Interviewer: The target is the HflX C-terminal domain-containing protein from Clupeocephala, possibly just one domain of it.

Target sequence: SYEPSEPNSLPISALRGQGLEELKTVVEEAIVRSTGKQVLTLPVDLSSSQLSWLYKEATVQEVDVNPDEGSAVVKVIISAAAYGRYRKMFQLS

Starting minibinder: NEEREELEELLLEVFLERLEIILQQIEKVEEIAEVIRRRHREEGGEESEEELQRKLDDLHYPAKENIAQNIKEVLSIYEEAVAAIRN

Computed backbone of the complex, before any changes:
């Protein structure tokens, strides 16, 4: 296996940082491509069943809670069909 | 070889960081649950304890399943990527 010399140890650490971000992007794109779905960022009212529905019908990636307003912003991976059902169920045009 | 091993190490770091983000959803679910509990307390008996528990169950069970499925998908992609590097 490759064992960098002392002067090259820092460049490997720097490369690791740069390559990490690029690799994250590739992995995220692969997830989206493999599922045939889209990534959406949706506001939800925590007093409604919107978030529970999204947990059941989509892949919830991130949730950003605003407790004072009783709301959240949710990043989801969701099929076009499921998103259509979501909008119809919660009357969101 | 050495470059392949280095790529596998970087790939592992990406997936571990991705798993950490997914697991942070557990904390977010509890934060949401606390919003639901606070609203129940503040509304002074309009909602029965049974109704509160149903709302909490309707949050926790789908969220747990979603988190588990997300982890499985990320691991599947990781395994596929490792296999591609090795071939």
């Amino acid at each position: 296996s490759y064992e960098p010399s002392e002067p090259n140890s820092l460049p490997i650490s720097a490369l690791r940082g740069q390559g990490l971000e690029e690799l994250k992007t590739v992995v995220e794109e692969a997830i989206v491509r493999s599922t045939g779905k889209q990534v959406l960022t949706l506001p939800v009212d925590l007093s409604s069943s919107q978030l529970s529905w999204l947990y059941k019908e989509a892949t919830v990636q991130e949730v950003d809670v605003n407790p004072d307003e009783g709301s959240a912003v949710v990043k989801v991976i969701i099929s076009a069909a499921a998103y259509g059902r979501y909008r119809k169920m919660f009357q969101l045009s | 070889n050495e470059e392949r091993e280095e790529l596998e190490e970087l790939l592992l770091e990406v997936f571990l960081e991705r798993l950490e983000i997914i697991l942070q959803q557990i904390e977010k679910v509890e934060e949401i649950a606390e919003v639901i509990r606070r609203r129940h307390r503040e509304e002074g008996g309009e909602e029965s304890e049974e109704e509160l528990q149903r709302k909490l169950d309707d949050l926790h069970y789908p969220a747990k399943e979603n988190i588990a499925q997300n982890i499985k998908e990320v691991l599947s992609i990781y395994e596929e990527a490792v296999a591609a590097i090795r071939n």

Designer: All structures and binding outcomes here are predictions, with no measurements behind them.

Interviewer: The first design is P62→N, in the binder's second helix, where proline rests against target Y55 and K56. What is the expected outcome?

Designer: Likely improved, so it becomes the current lead. Asparagine keeps those contacts and hydrogen-bonds to target S52, taking over from binder D58. It probably helps by adding a polar contact without giving up Y55.

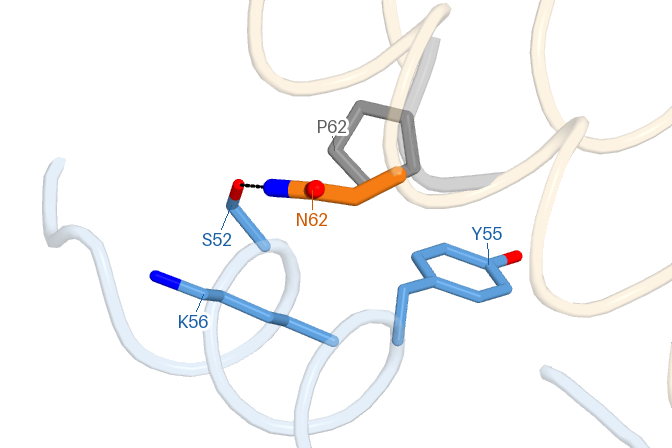
Binder P62→N beside target S52, Y55 and K56, with the old side chain gray, the new one orange and target residues blue. Dashes in these pictures mark polar contacts in a single prediction; the discussion ignores those that don't recur across predictions.

Interviewer: Would R18→K with A84→E improve on that? R18, in the first helix, grazes target Q61, while A84 has no lasting contact.

Designer: Yes, a predicted improvement, and both carry forward. K18 forms a salt bridge with target E28, while E84 finds no steady partner. The bridge may help, but neither replacement is isolated.

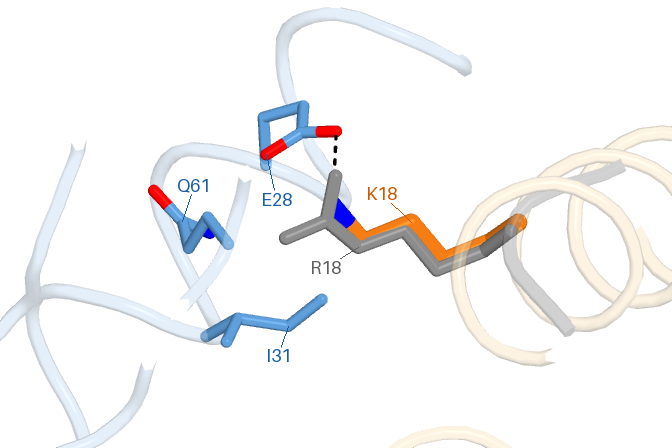
R18→K with target E28, I31 and Q61.

Interviewer: Next come K18→S and N66→Q. K18 has that bridge, and N66 hydrogen-bonds to the backbone of target Y55, A58 and V60. My colleague expects weaker binding. Do you?

Designer: Yes, far weaker in the prediction. Serine loses the bridge and only brushes target L23. Glutamine keeps the backbone bonds, so I suspect the lost charge, though the longer amide could contribute.

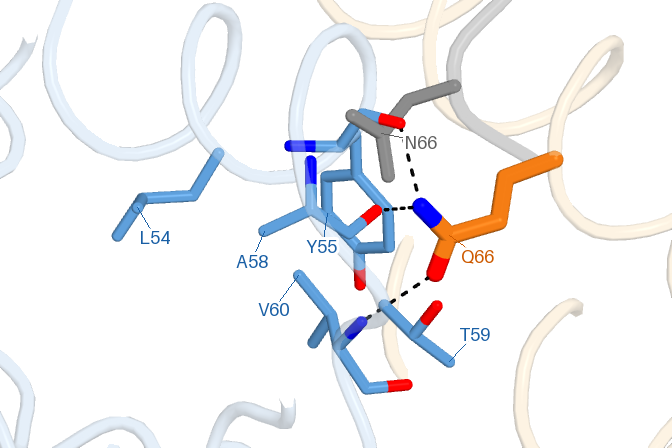
N66→Q with target L54, Y55, A58, T59 and V60.

Interviewer: Give me the forecast for Q25→R with I32→L. Q25 bonds to the backbone of target Q61, and I32 sits against target L46, L51, V63 and V65.

Designer: Likely comparable, so the lead stays. Arginine adds a backbone bond to target V60, and leucine covers the same hydrophobic patch. Both apparently preserve the existing roles.

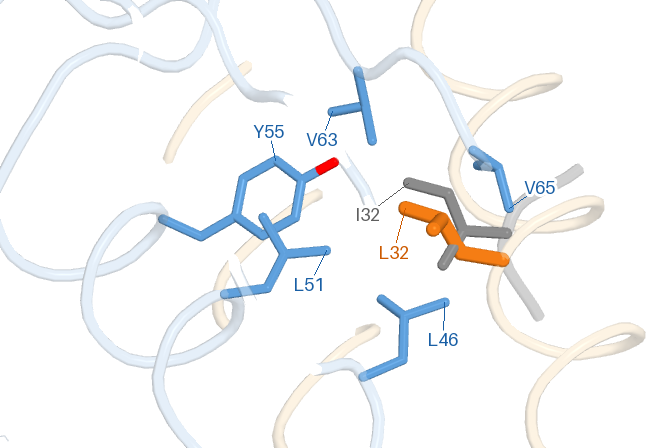
I32→L with target L46, L51, Y55, V63 and V65.

Interviewer: Would L10→F with N62→D be an advance? Binder L10 skims target L20 and L23, and N62 touches target S52, Y55 and K56.

Designer: No, a large predicted setback. Phenylalanine reaches target L15, L20 and L23, but binder V14 loses target K24 and V27. Aspartate keeps the S52 bond yet leaves Y55. Crowding by the ring or the lost tyrosine contact could be responsible.

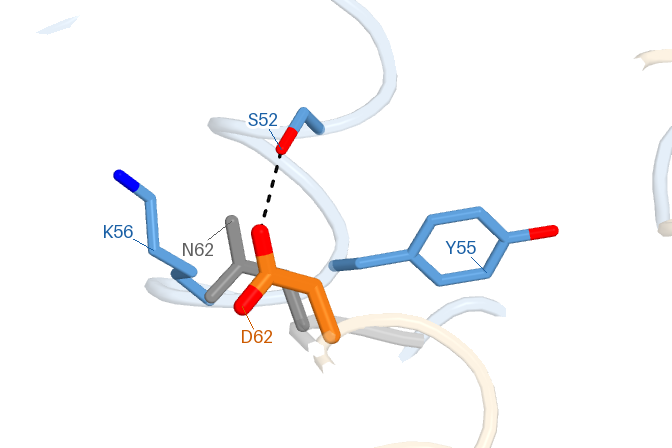
N62→D with target S52, Y55 and K56.

Interviewer: My colleague thinks R39→N with N62→Q binds more poorly. R39 lies against target G70, and N62 still has its S52, Y55 and K56 contacts. Your opinion?

Designer: The prediction agrees, by a wide margin. N39 hardly reaches G70, and Q62 retains only K56. Glutamine may be too long for this spot, although the replacement at 39 clouds the blame.

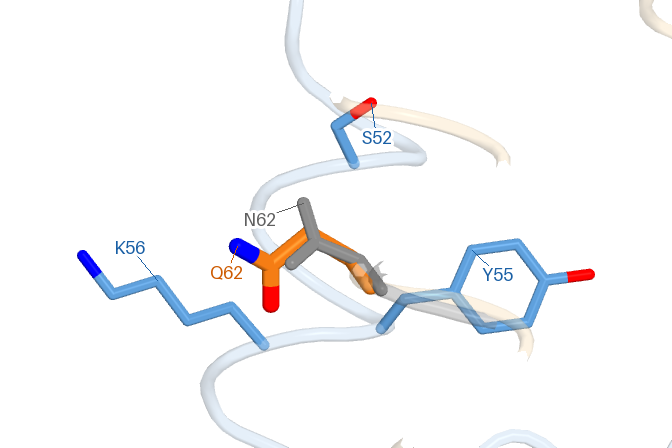
N62→Q with target S52, Y55 and K56.

Interviewer: What is expected of E6→R with E17→H? E6 has no stable contact, and E17 forms a salt bridge with target K24.

Designer: Likely much impaired. R6 also lacks a partner, while histidine touches K24 without the bridge. Losing that attraction is a plausible cause, though both replacements also remove negative charge from the helix.

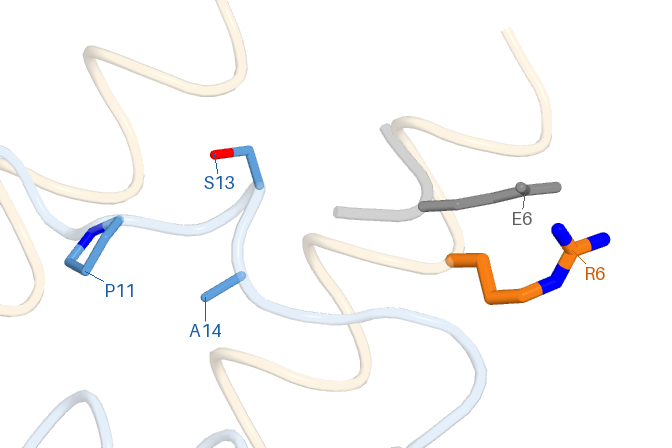
E6→R near target P11, S13 and A14.

Interviewer: Would E6→I with N70→L improve our lead? E6 is unengaged, and N70 leans on target T59.

Designer: No, it's modelled as a lateral change. I6 stays unengaged, and leucine touches target T59 and Q61. Binder N66 loses its bond to the Y55 backbone, perhaps offsetting the added contact.

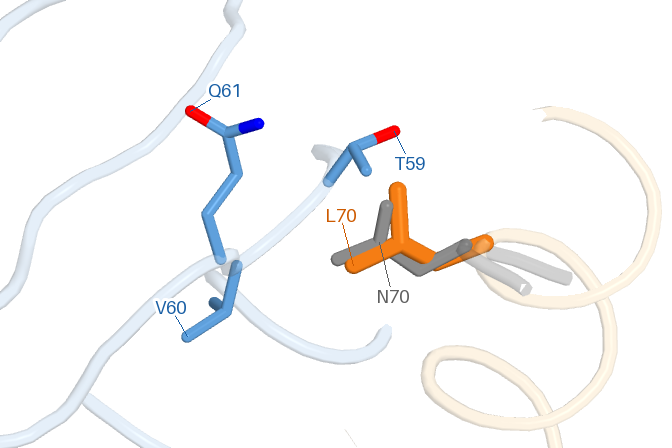
N70→L with target T59, V60 and Q61.

Interviewer: Now I32→V alone, at the patch of target L46, L51, V63 and V65. Is my colleague right to expect weaker binding?

Designer: No, predicted binding is comparable, and I32 stays. The shorter valine holds only L46 and L51, which suggests those contacts are enough here.

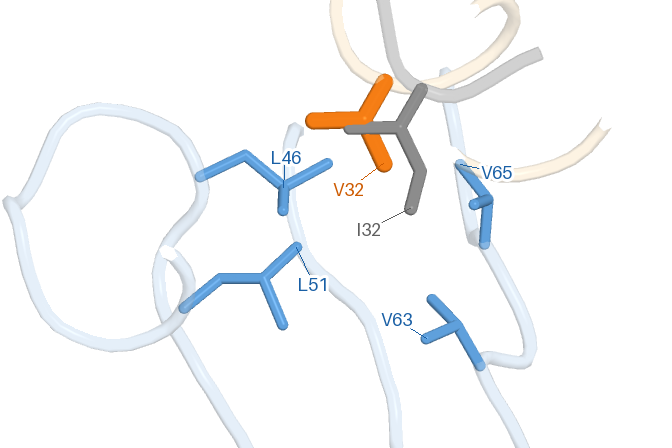
I32→V with target L46, L51, V63 and V65.

Interviewer: What is the outlook for V35→I? This first-helix valine touches target L46 and P67.

Designer: Likely improved, and it joins the current lead. Isoleucine has the same partners, so the contacts alone don't explain the gain. Its extra carbon may fill that nonpolar space more snugly.

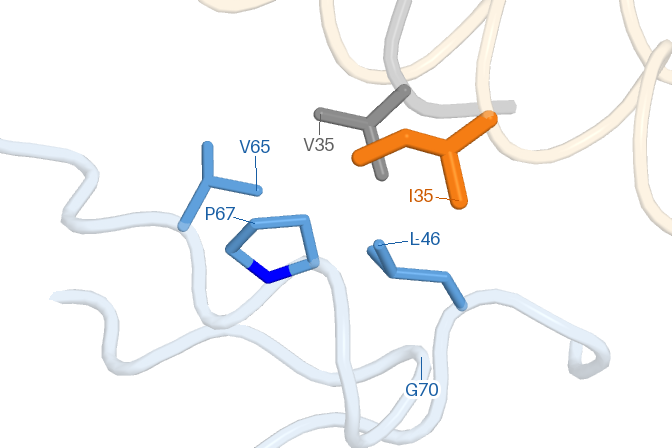
V35→I with target L46, V65, P67 and G70.

Interviewer: Would K55→M with E73→L, both in the second helix, take us further? K55 just brushes target S47, and E73 just brushes target T59.

Designer: Yes, the prediction improves, and both are kept. M55 has no steady contact, while L73 settles against target I31 and T35. Leucine plausibly suits that largely nonpolar surface better than a charge does, but the pair shares the credit.

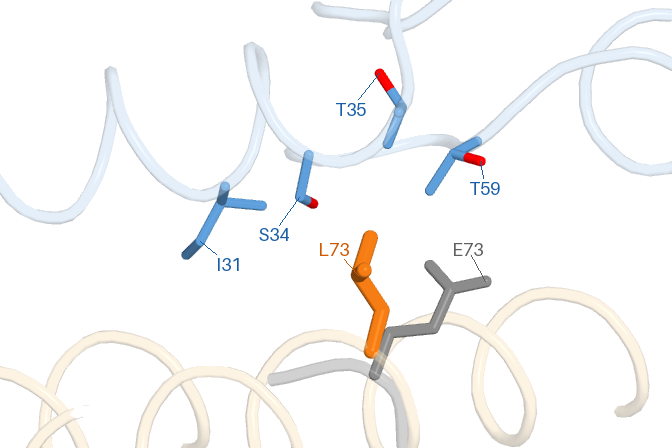
E73→L with target I31, S34, T35 and T59.

Interviewer: Consider L10→A with K18→R. Binder L10 grazes target Q18, L20 and L23. K18 bridges to target E28, touches I31 and bonds to Q61. My colleague expects a loss. Do you?

Designer: No, computed binding is similar, so neither is adopted. Alanine still skims L20 and L23, and arginine bridges to target E28 and E62. Either positive residue seems workable in this setting, which cautions against crediting lysine alone earlier.

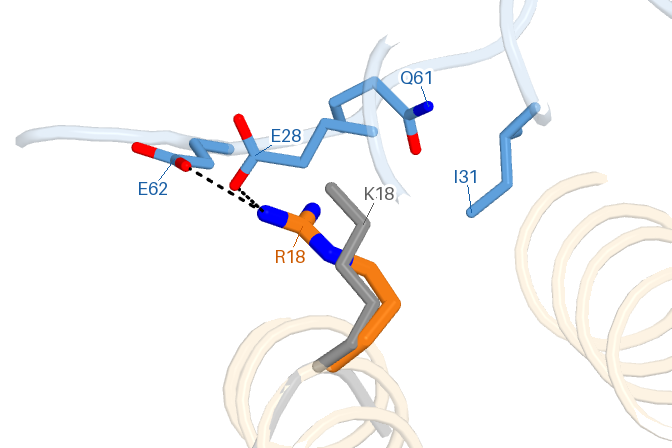
K18→R with target E28, I31, Q61 and E62.

Interviewer: How should E31→R with I32→V fare? Binder E31 contacts target V65, and I32 contacts target L46, L51 and V65.

Designer: Likely level with the lead. Arginine keeps V65 and gains a salt bridge with target E69, while valine gives up V65. Binder I35 loses target L46 and P67, so gains and losses may cancel.

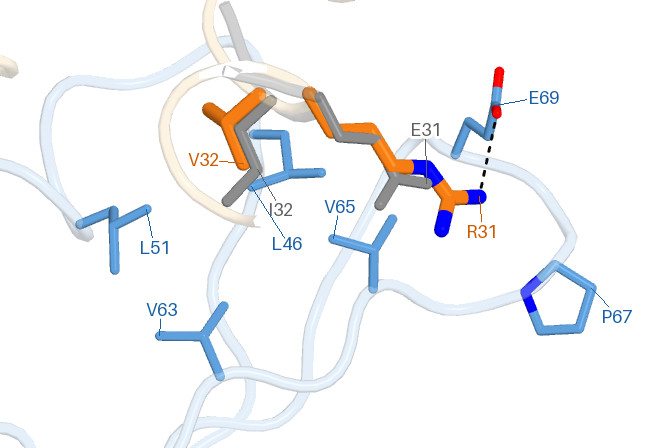
I32→V and E31→R with target L46, L51, V63, V65, P67 and E69.

Interviewer: Would L10→A by itself be an upgrade, given the leucine's faint contact with target Q18, L20 and L23?

Designer: No, a sideways move in the prediction. Alanine remains lightly against L20 and L23, so the leucine's bulk probably contributes little.

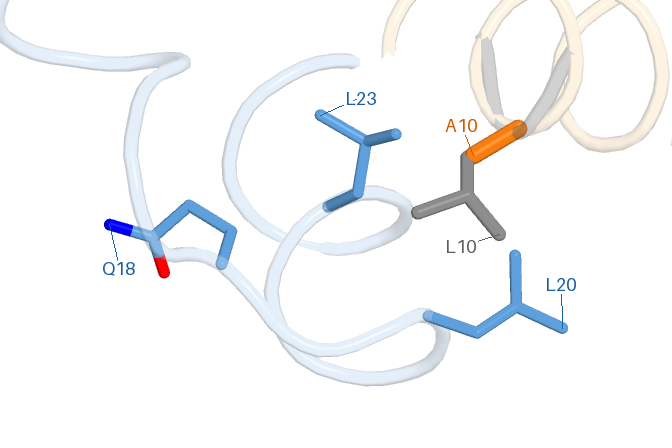
L10→A with target Q18, L20 and L23.

Interviewer: My colleague expects E31→R with A81→L to weaken binding. Binder E31 touches target V65, and A81 touches target L10. Is that so?

Designer: No, expected binding is about equal, and the lead stands. L81 contacts target I12 instead. R31 again bridges to target E69, and binder I35 again loses L46 and P67, suggesting the same trade.

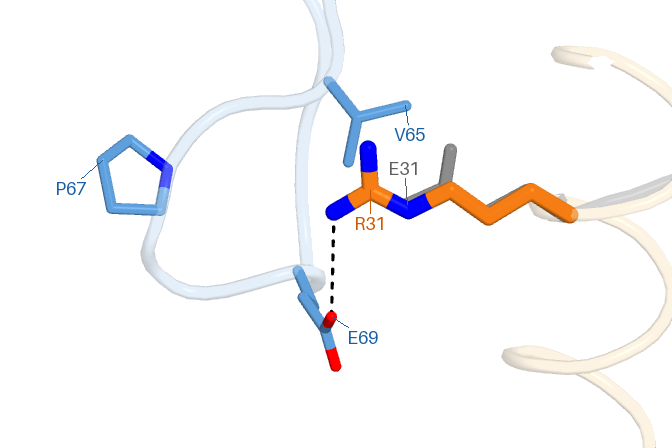
E31→R with target V65, P67 and E69.

Interviewer: What is predicted for I32→V alone in the current lead, where isoleucine meets target L46, L51 and V65?

Designer: Likely comparable. Valine keeps L46 and L51 and drops V65, again suggesting some freedom in side-chain size.

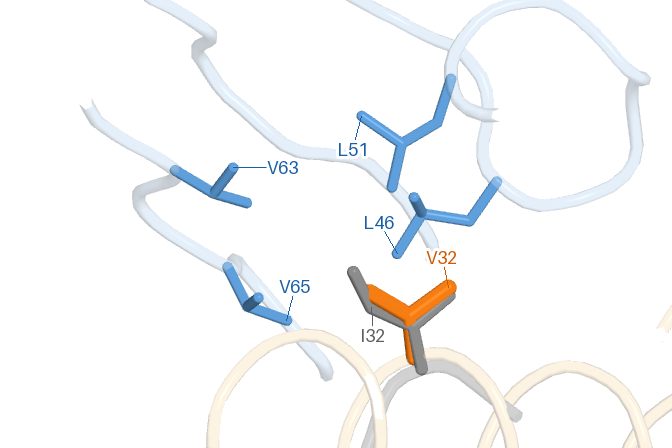
I32→V with target L46, L51, V63 and V65.

Interviewer: Would K28→T improve the lead? Binder K28 rests on target V63, bonds to its backbone and forms a salt bridge with target D64.

Designer: No, the computed result is about the same. Threonine keeps only the contact against V63. The lost polar interactions may be worth little because they compete with water.

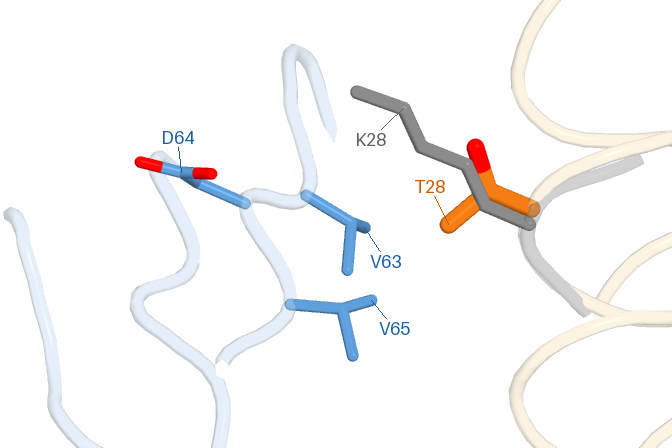
K28→T with target V63, D64 and V65.

Interviewer: Which design is best overall?

Designer: The one carrying R18→K, V35→I, K55→M, P62→N, E73→L and A84→E. It is predicted to bind far better than the start, with a confidently modelled interface.

Final sequence: NEEREELEELLLEVFLEKLEIILQQIEKVEEIAEIIRRRHREEGGEESEEELQRMLDDLHYNAKENIAQNIKLVLSIYEEAVAEIRN

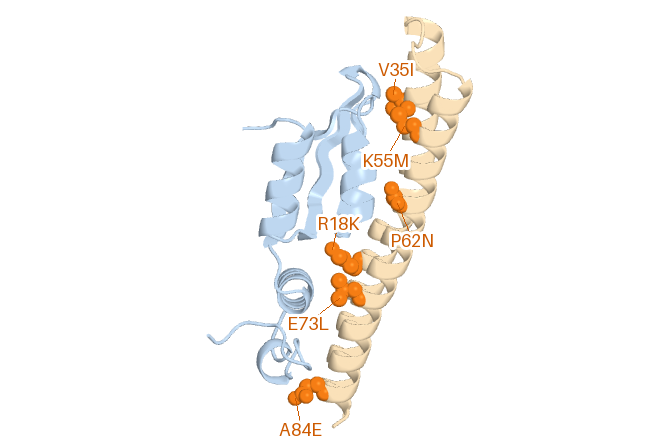
The final complex, with the target pale blue, the binder pale orange and side chains that differ from the start as orange spheres.

Interviewer: What does this target want from a binder?

Designer: The predictions favor hydrophobic contact from both helices. Binder V14 meets target L23 and V27, and L73 and I77 cover target I31. Position 32 accepts isoleucine, leucine or valine against target L46 and L51, while isoleucine beats valine at 35, beside target L46 and P67.

Among polar residues, they favor glutamate at 17 for target K24, a positive residue at 18 for target E28, and asparagine at 62 for target S52 and Y55. Binder Q25 and N66 bond to the target's backbone around V60. Positions 28 and 31 look more forgiving, and alanine suffices at 10.

They argue against removing the charges at 17 or 18, or putting aspartate or glutamine at 62. Those warnings come from paired replacements, so the partners, including phenylalanine at 10, asparagine at 39 and glutamine at 66, remain suspect too.